# Fitting a Minibinder to a Helical UPF0342 Protein

A helical surface that mixes exposed hydrophobic side chains with glutamines and glutamates poses two problems at once. A binder must cover the nonpolar patches, and it must offer partners to any polar groups it takes out of water. UPF0342 protein CJ205_06735, from Aerococcaceae, presented such a surface to a 93-residue minibinder.

Target sequence: MSNNIYDTANQLERDLRESELFASLKDAFEGIQNNEEASELFEEFKEASQKYQMYQMMGQQPSEEEQKELQELSERVTENEHIKALMDAEQQLNQLIQDINNIITKPLLEVYQPEQEEK

Starting binder sequence: SNLFARLQLRLLGGFGPGSDAALFFVTSIARFNGITVEEAAEMLVDAAKEEEEDGEEDEDAMSKEELKEFLRRLQRSGYLSEDAARRLIRELD

Co-folded model of the target and the binder:
């Protein structure tokens, strides 16, 4: 039993690291790394997103051909089974994090929302 | 103006607000460029407002109503807090 809220938070971190959702995220990244098509698509999309952000910083616009390439790349990336597995794992993990946040903030909401104040 | 954000709205319009492609596109851009999904969403909202103000709305780009739907999708998927989504949706209308 912990009297220190930071010890509890550190235990939560350890539990998260041991969770099935976190394992699924790691497995999805490994699946991408171990598949040449998936890893190439992932890296191409990463490079494209960074290049287009650099265009914006320099006040430039990608060519119409580059825009088409990004659109086609994005479609291929999201259709890849390994990248879909990553998306699924991320969404489930993000939902867990939202649920945890809701749990830990509940006492604060109860202080500021005296619903049923007669009770 | 943010030309990349306007390009993103055009690409997102092609994907649709409820598609997995749209979700992956925005979250991956945020991830790879070191910004939060909230920051990425703010840029899209600002770009949509600029297009309306300029009177040069791109018919292929994600509409403001579609962007609201997309923001709700981001929130339900855990990428955007309820407060952030509500604030950004309010800015669109």
């Amino acid at each position: 039993m912990s009297n220190n809220i930071y010890d509890t938070a550190n235990q939560l971190e350890r539990d998260l690291r041991e969770s099935e959702l976190f394992a699924s995220l790691k497995d999805a990244f490994e699946g991408i790394q171990n598949n040449e098509e998936a890893s190439e698509l992932f890296e191409e999309f990463k490079e494209a997103s960074q290049k287009y952000q650099m265009y914006q910083m320099m006040g430039q616009q990608p060519s119409e051909e580059e825009q088409k390439e990004l659109q086609e790349l994005s479609e291929r990336v999201t259709e890849n089974e390994h990248i879909k597995a990553l998306m699924d794992a991320e969404q489930q993990l993000n939902q867990l994090i939202q649920d945890i946040n809701n749990i830990i903030t509940k006492p604060l909401l109860e202080v500021y929302q005296p619903e049923q104040e007669e009770k | 103006s943010n030309l990349f954000a306007r390009l993103q709205l055009r690409l997102l319009g092609g994907f649709g607000p409820g598609s997995d492609a749209a979700l992956f596109f925005v979250t991956s851009i945020a991830r790879f460029n070191g910004i939060t999904v909230e920051e990425a969403a703010e840029m899209l909202v600002d770009a949509a407002k600029e297009e309306e103000e300029d009177g040069e709305e791109d018919e292929d780009a994600m509409s403001k109503e579609e962007l609201k739907e997309f923001l709700r999708r981001l929130q339900r998927s855990g990428y955007l807090s309820e407060d952030a989504a509500r604030r950004l949706i309010r800015e669109l209308d």

All structures and binding changes were computed by a model, not measured. Each candidate was made from, and compared with, the best design so far, called the reference.

## 1. G78T

G78T was predicted to leave binding about as tight as before. In a binder loop, Gly78 had only grazed target Asn94 and Gln98. Threonine lay against target Asn94 and Gln95 and formed hydrogen bonds with Gln98 and the Gln91 backbone. These bonds may only have repaid the cost of displacing water, and the starting design remained the reference.

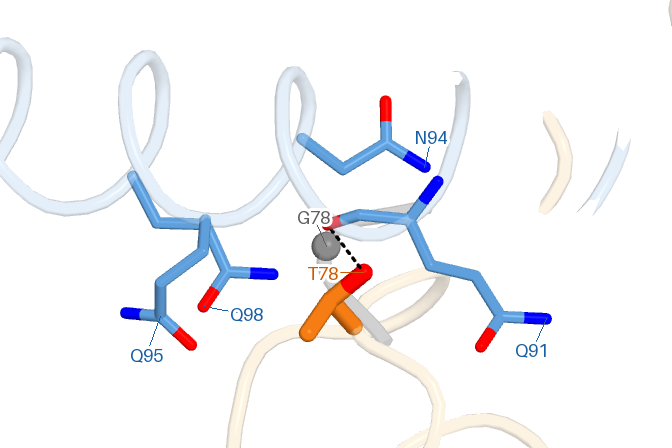
G78T beside target Gln91, Asn94, Gln95 and Gln98, with the old residue gray, the new one orange and target residues blue. Here and below, any dashes link polar atoms that lie close in one sampled model; the discussion ignores those that don't recur across predictions.

## 2. F4L

The binder carrying F4L underperformed the reference in predicted binding. Phe4, in the binder's first helix, had rested against target Tyr52 and Gln56. The candidate could not be placed reliably, so the loss of useful ring packing was only a possible explanation.

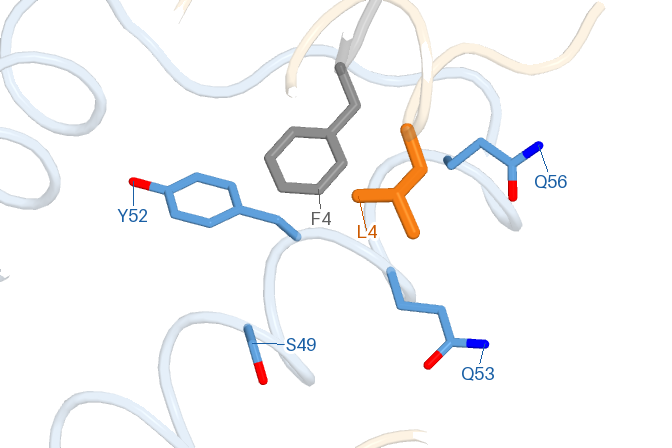
F4L beside target Tyr52, Gln53 and Gln56.

## 3. R31M+F32Q

By the model's reckoning, R31M+F32Q was a far weaker binder than the reference. In the binder's second helix, Arg31 had formed a salt bridge with target Glu90, while Phe32 covered target Phe42, Phe45 and Lys46. No dependable structure emerged, and because charge and ring were removed together, their costs could not be separated.

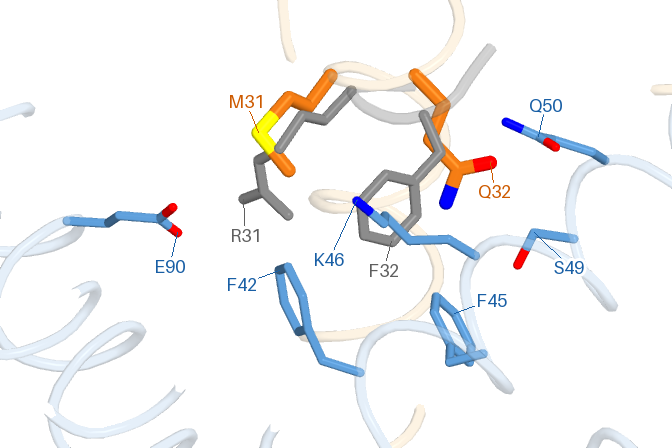
R31M+F32Q beside target Phe42, Phe45, Lys46 and Glu90.

## 4. L7F+I35Y

With L7F+I35Y, predicted affinity increased. Leu7, in the first helix, had touched target Pro62 and Gln67; phenylalanine kept both and also reached Tyr52 and Leu70. In a binder loop, Tyr35 brushed target Gln53, where isoleucine had made no lasting contact. The broader reach of Phe7 offered a plausible explanation, although neither mutation was tested alone. This candidate became the reference.

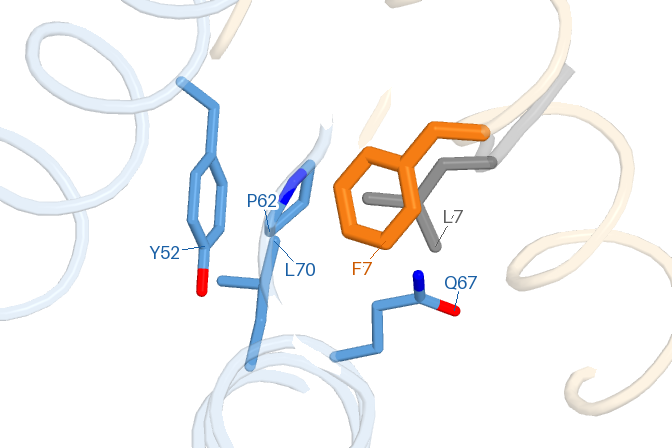
L7F beside target Tyr52, Pro62, Gln67 and Leu70.

## 5. F32V

The model classed F32V as affinity-reducing. Valine touched target Gln50 but gave up the ring's contacts with Phe42, Phe45 and Lys46. It was probably too short to cover this aromatic patch, and the binder kept Phe32.

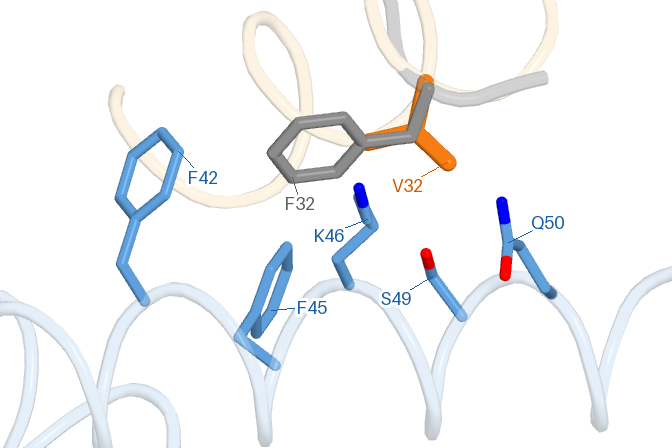
F32V beside target Phe42, Phe45, Lys46 and Gln50.

## 6. N33Y+S77Y

N33Y+S77Y was expected to leave binding roughly unchanged. In the second helix, Tyr33 retained asparagine's packing against target Gln53 and added hydrogen bonds to that residue and to the backbone of Ser49 and Gln50. In the fourth helix, Tyr77 merely reproduced serine's contacts with target Gln91 and Asn94. Packing lost elsewhere may have offset the new bonds, and neither mutation was kept.

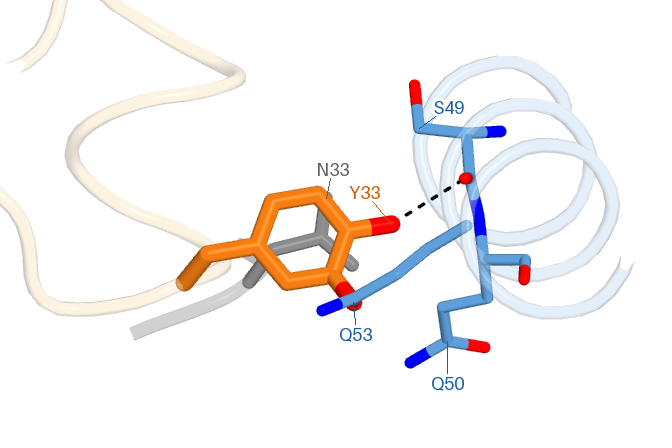
N33Y beside target Ser49, Gln50 and Gln53.

## 7. F4I+F32L

The binder carrying F4I+F32L fell short of the reference in modelled binding. Ile4 still met target Tyr52 and Gln56 but lost Gln53, while Leu32 met target Phe45 and Lys46 but lost Phe42. Both replacements were hydrophobic, suggesting that ring size or shape mattered at one or both positions.

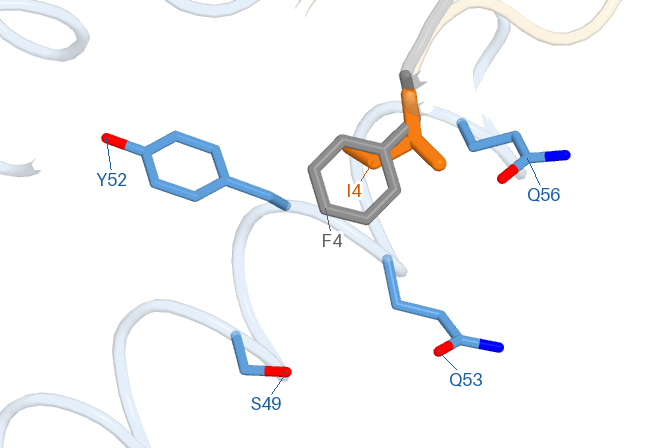
F4I beside target Tyr52, Gln53 and Gln56.

## 8. R10N+A21L

In the calculations, R10N+A21L was a much weaker binder than the reference. Asn10, in the first helix, lost arginine's glancing contacts with target Glu64 and Gln67. In the second helix, Ala21 had sat against target Thr78, and leucine extended to Ser74 and Glu75 as well. Binder Phe15 lost its contacts with those same two residues, which suggested crowding.

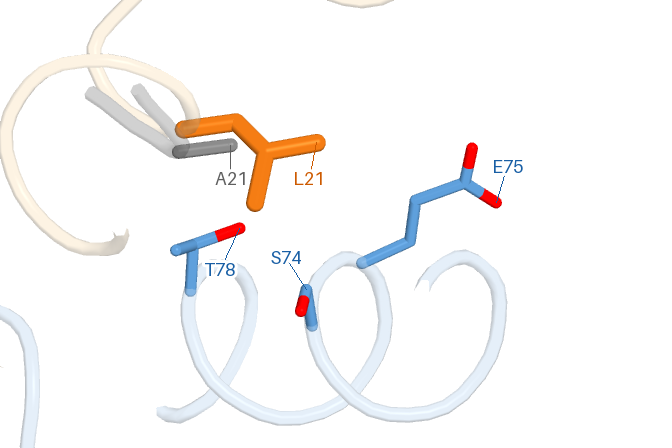
A21L beside target Ser74, Glu75 and Thr78.

## 9. R10N

R10N alone was predicted to be affinity-neutral. Asparagine skimmed target Gln67, much as arginine had, and the reference stayed unchanged. By inference, A21L caused most of the preceding loss, perhaps because binder position 21 had little room.

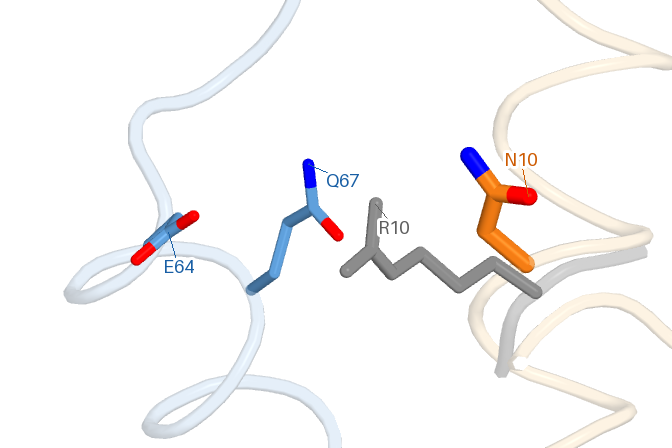
R10N beside target Glu64 and Gln67.

## 10. F24D

F24D was predicted to leave the binder holding the target far less tightly. From the second helix, Phe24 had nestled among target Phe42, Phe45, Val77, Thr78, Ile83 and Met87. The model could not settle on a bound arrangement for the candidate, but a short, charged aspartate would presumably neither fill this largely nonpolar pocket nor tolerate burial there.

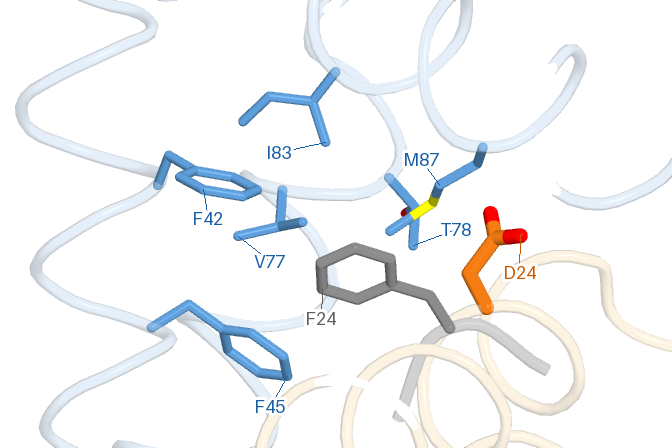
F24D beside target Phe42, Phe45, Val77, Thr78, Ile83 and Met87.

## 11. N2S+F32I

The binder carrying N2S+F32I trailed the reference in predicted binding. Near the binder's amino terminus, Ser2 lost asparagine's hydrogen bond and packing with target Gln56. Ile32 only grazed target Ser49, abandoning Phe42, Phe45 and Lys46. Either loss could have mattered, although the result agreed with the earlier replacements of Phe32.

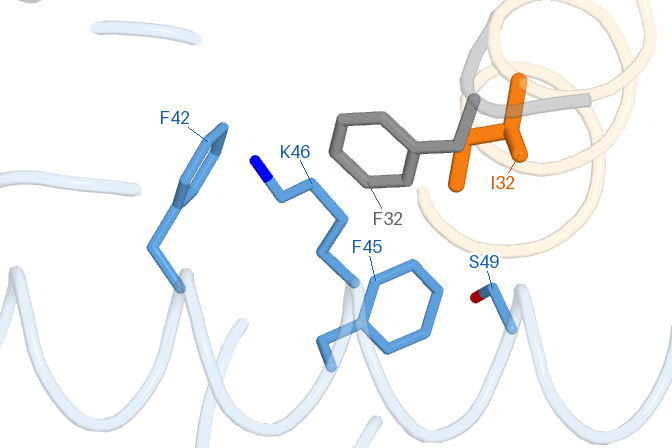
F32I beside target Phe42, Phe45, Lys46 and Ser49.

## 12. A21Y+R31Y

By the model's estimate, A21Y+R31Y was a far weaker binder than the reference. Bulky rings replaced both the alanine against target Thr78 and the arginine paired with target Glu90. Crowding and a broken salt bridge were both plausible causes, but there was no trustworthy structure to distinguish them.

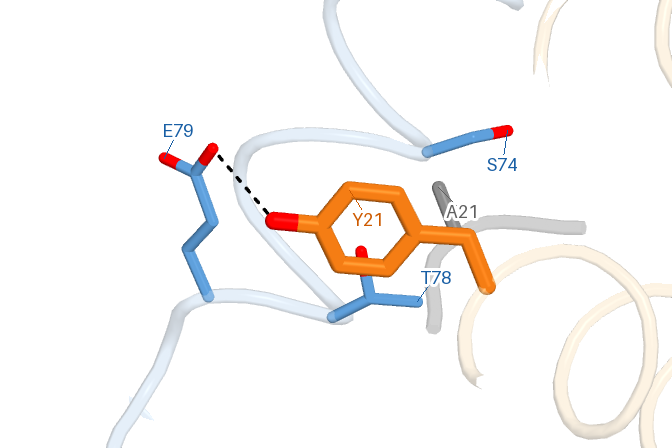
A21Y beside target Ser74, Thr78 and Glu79.

## 13. G55D

With G55D, computed affinity stayed about level. Neither glycine nor aspartate at this binder loop position made a persistent target contact, which probably explained why the charge was tolerated. The mutation was not retained.

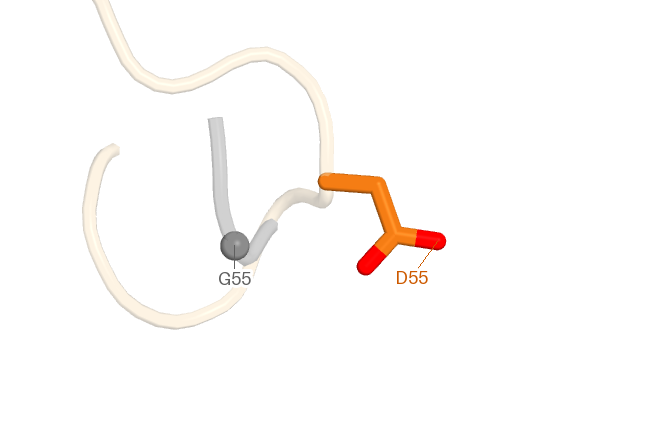
G55D, with no target residue near enough to be drawn.

## 14. F15L

The model classed F15L as affinity-enhancing. In the first helix, Phe15 had lain against target Gln71, Ser74 and Glu75, and leucine kept Gln71 and Glu75. Binder Ala21 shifted its contacts from target Thr78 to Ser74 and Glu75, while binder Arg10 gained a hydrogen bond to target Gln67. The smaller side chain may have let the helices settle more comfortably against this polar stretch. This candidate became the reference.

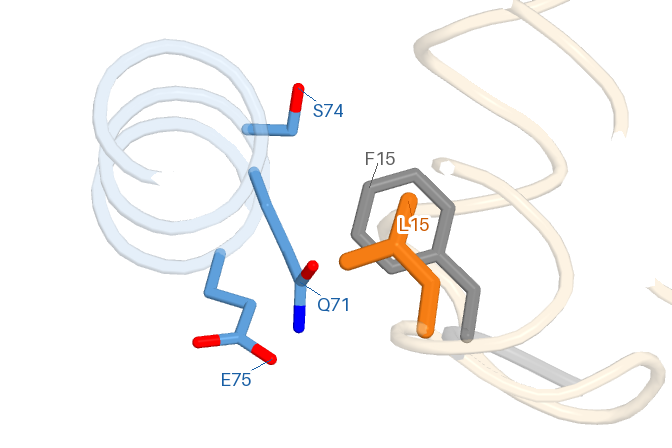
F15L beside target Gln71, Ser74 and Glu75.

## 15. F4Q+L80Y

F4Q+L80Y left predicted binding about as tight as before. Gln4 gave up some of the ring's packing but formed hydrogen bonds to target Gln56 and, through its own backbone, to target Tyr52. In a binder loop, Tyr80 only brushed target Gln98, as leucine had. Polar bonding may have compensated at position 4 in a way that leucine and isoleucine side chains could not. Neither mutation was carried forward.

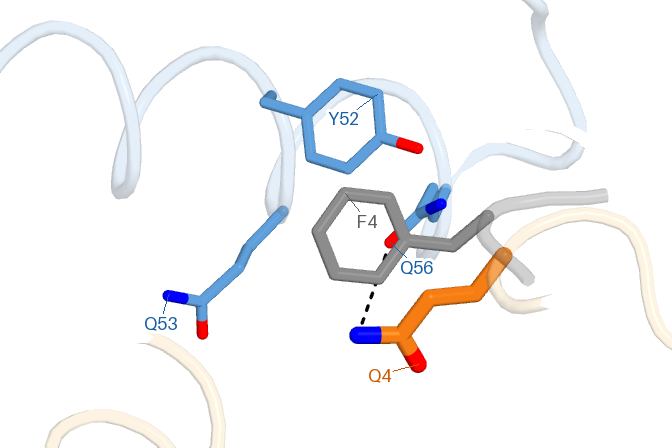
F4Q beside target Tyr52, Gln53 and Gln56.

## 16. L23F

The binder carrying L23F underperformed the reference in computed binding. Leu23, in the second helix, had fitted against target Met87, whereas the larger phenylalanine scarcely touched it. Binder Arg10 also lost its hydrogen bond to target Gln67. The rigid ring probably suited this spot less well than a branched chain.

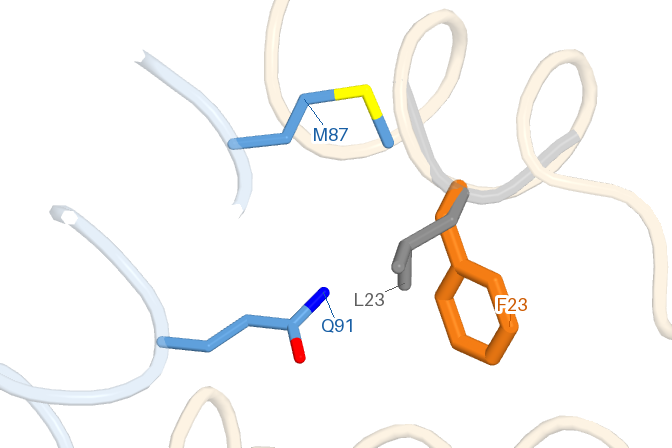
L23F beside target Met87 and Gln91.

## 17. L15F+Y35V

By the model's reckoning, L15F+Y35V was a much weaker binder than the reference. The restored Phe15 touched target Gln71 and Ser74 instead of Gln71 and Glu75. Val35 lost the hydrogen bond and packing that tyrosine by then made with target Gln53. The drop exceeded the earlier gain from F15L, suggesting that both mutations contributed.

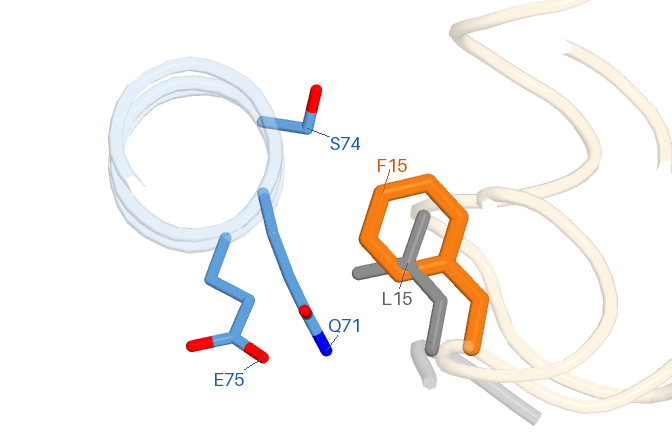
L15F beside target Gln71, Ser74 and Glu75.

## 18. L11V+G78T

With L11V+G78T, predicted affinity rose. In the first helix, Val11 lost leucine's contact with target Leu70 but stayed against Gln71 and gained a backbone hydrogen bond to it, as did binder Arg10. Thr78 kept glycine's backbone bond to target Gln98, adding packing against Asn94 and a bond to the Gln91 backbone. G78T alone had been neutral in the starting design, so the gain may have depended on Val11 or on the changed context. Both mutations were kept.

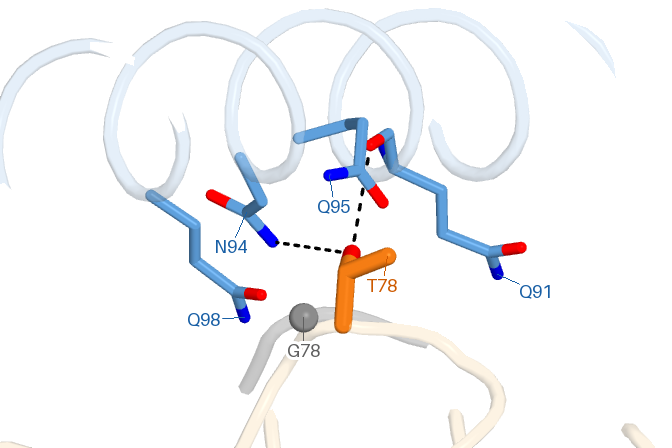
G78T beside target Gln91, Asn94, Gln95 and Gln98.

## The resulting design and the target's preferences

Candidate 18, carrying L7F+L11V+F15L+I35Y+G78T, was the best overall. Its interface was modelled with confidence, and its predicted binding was far better than that of the starting design.

Final binder sequence: SNLFARFQLRVLGGLGPGSDAALFFVTSIARFNGYTVEEAAEMLVDAAKEEEEDGEEDEDAMSKEELKEFLRRLQRSTYLSEDAARRLIRELD

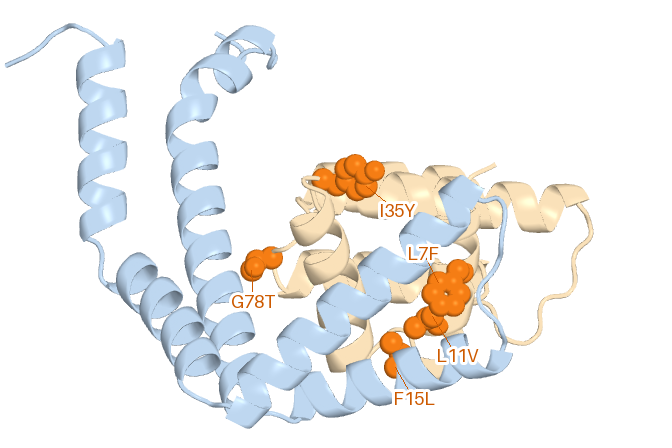
The final complex, with the target pale blue, the binder pale orange and side chains that differ from the start as orange spheres.

The predictions favored an aromatic core on the binder's second helix: Phe24 in the pocket lined by target Val77, Ile83 and Met87, and Phe32 over target Phe42 and Phe45. Around it they favored a small Ala21, a branched Leu23 and a positive Arg31 facing target Glu90, although the arginine was never changed alone.

On the first helix, the preferred arrangement placed binder Phe4 and Phe7 against target Tyr52, with glutamine apparently tolerated at position 4, and modest aliphatic residues at positions 11 and 15 against target Gln71. Binder Tyr35 and Thr78 accompanied gains, but their individual value remained uncertain.

The predictions argued against negative charge at binder position 24, bulk at 21, phenylalanine at 15 or 23, and aliphatic substitutes for the rings at 4 and 32. Across this surface, they rewarded a close match in size and shape more consistently than additional hydrogen bonds.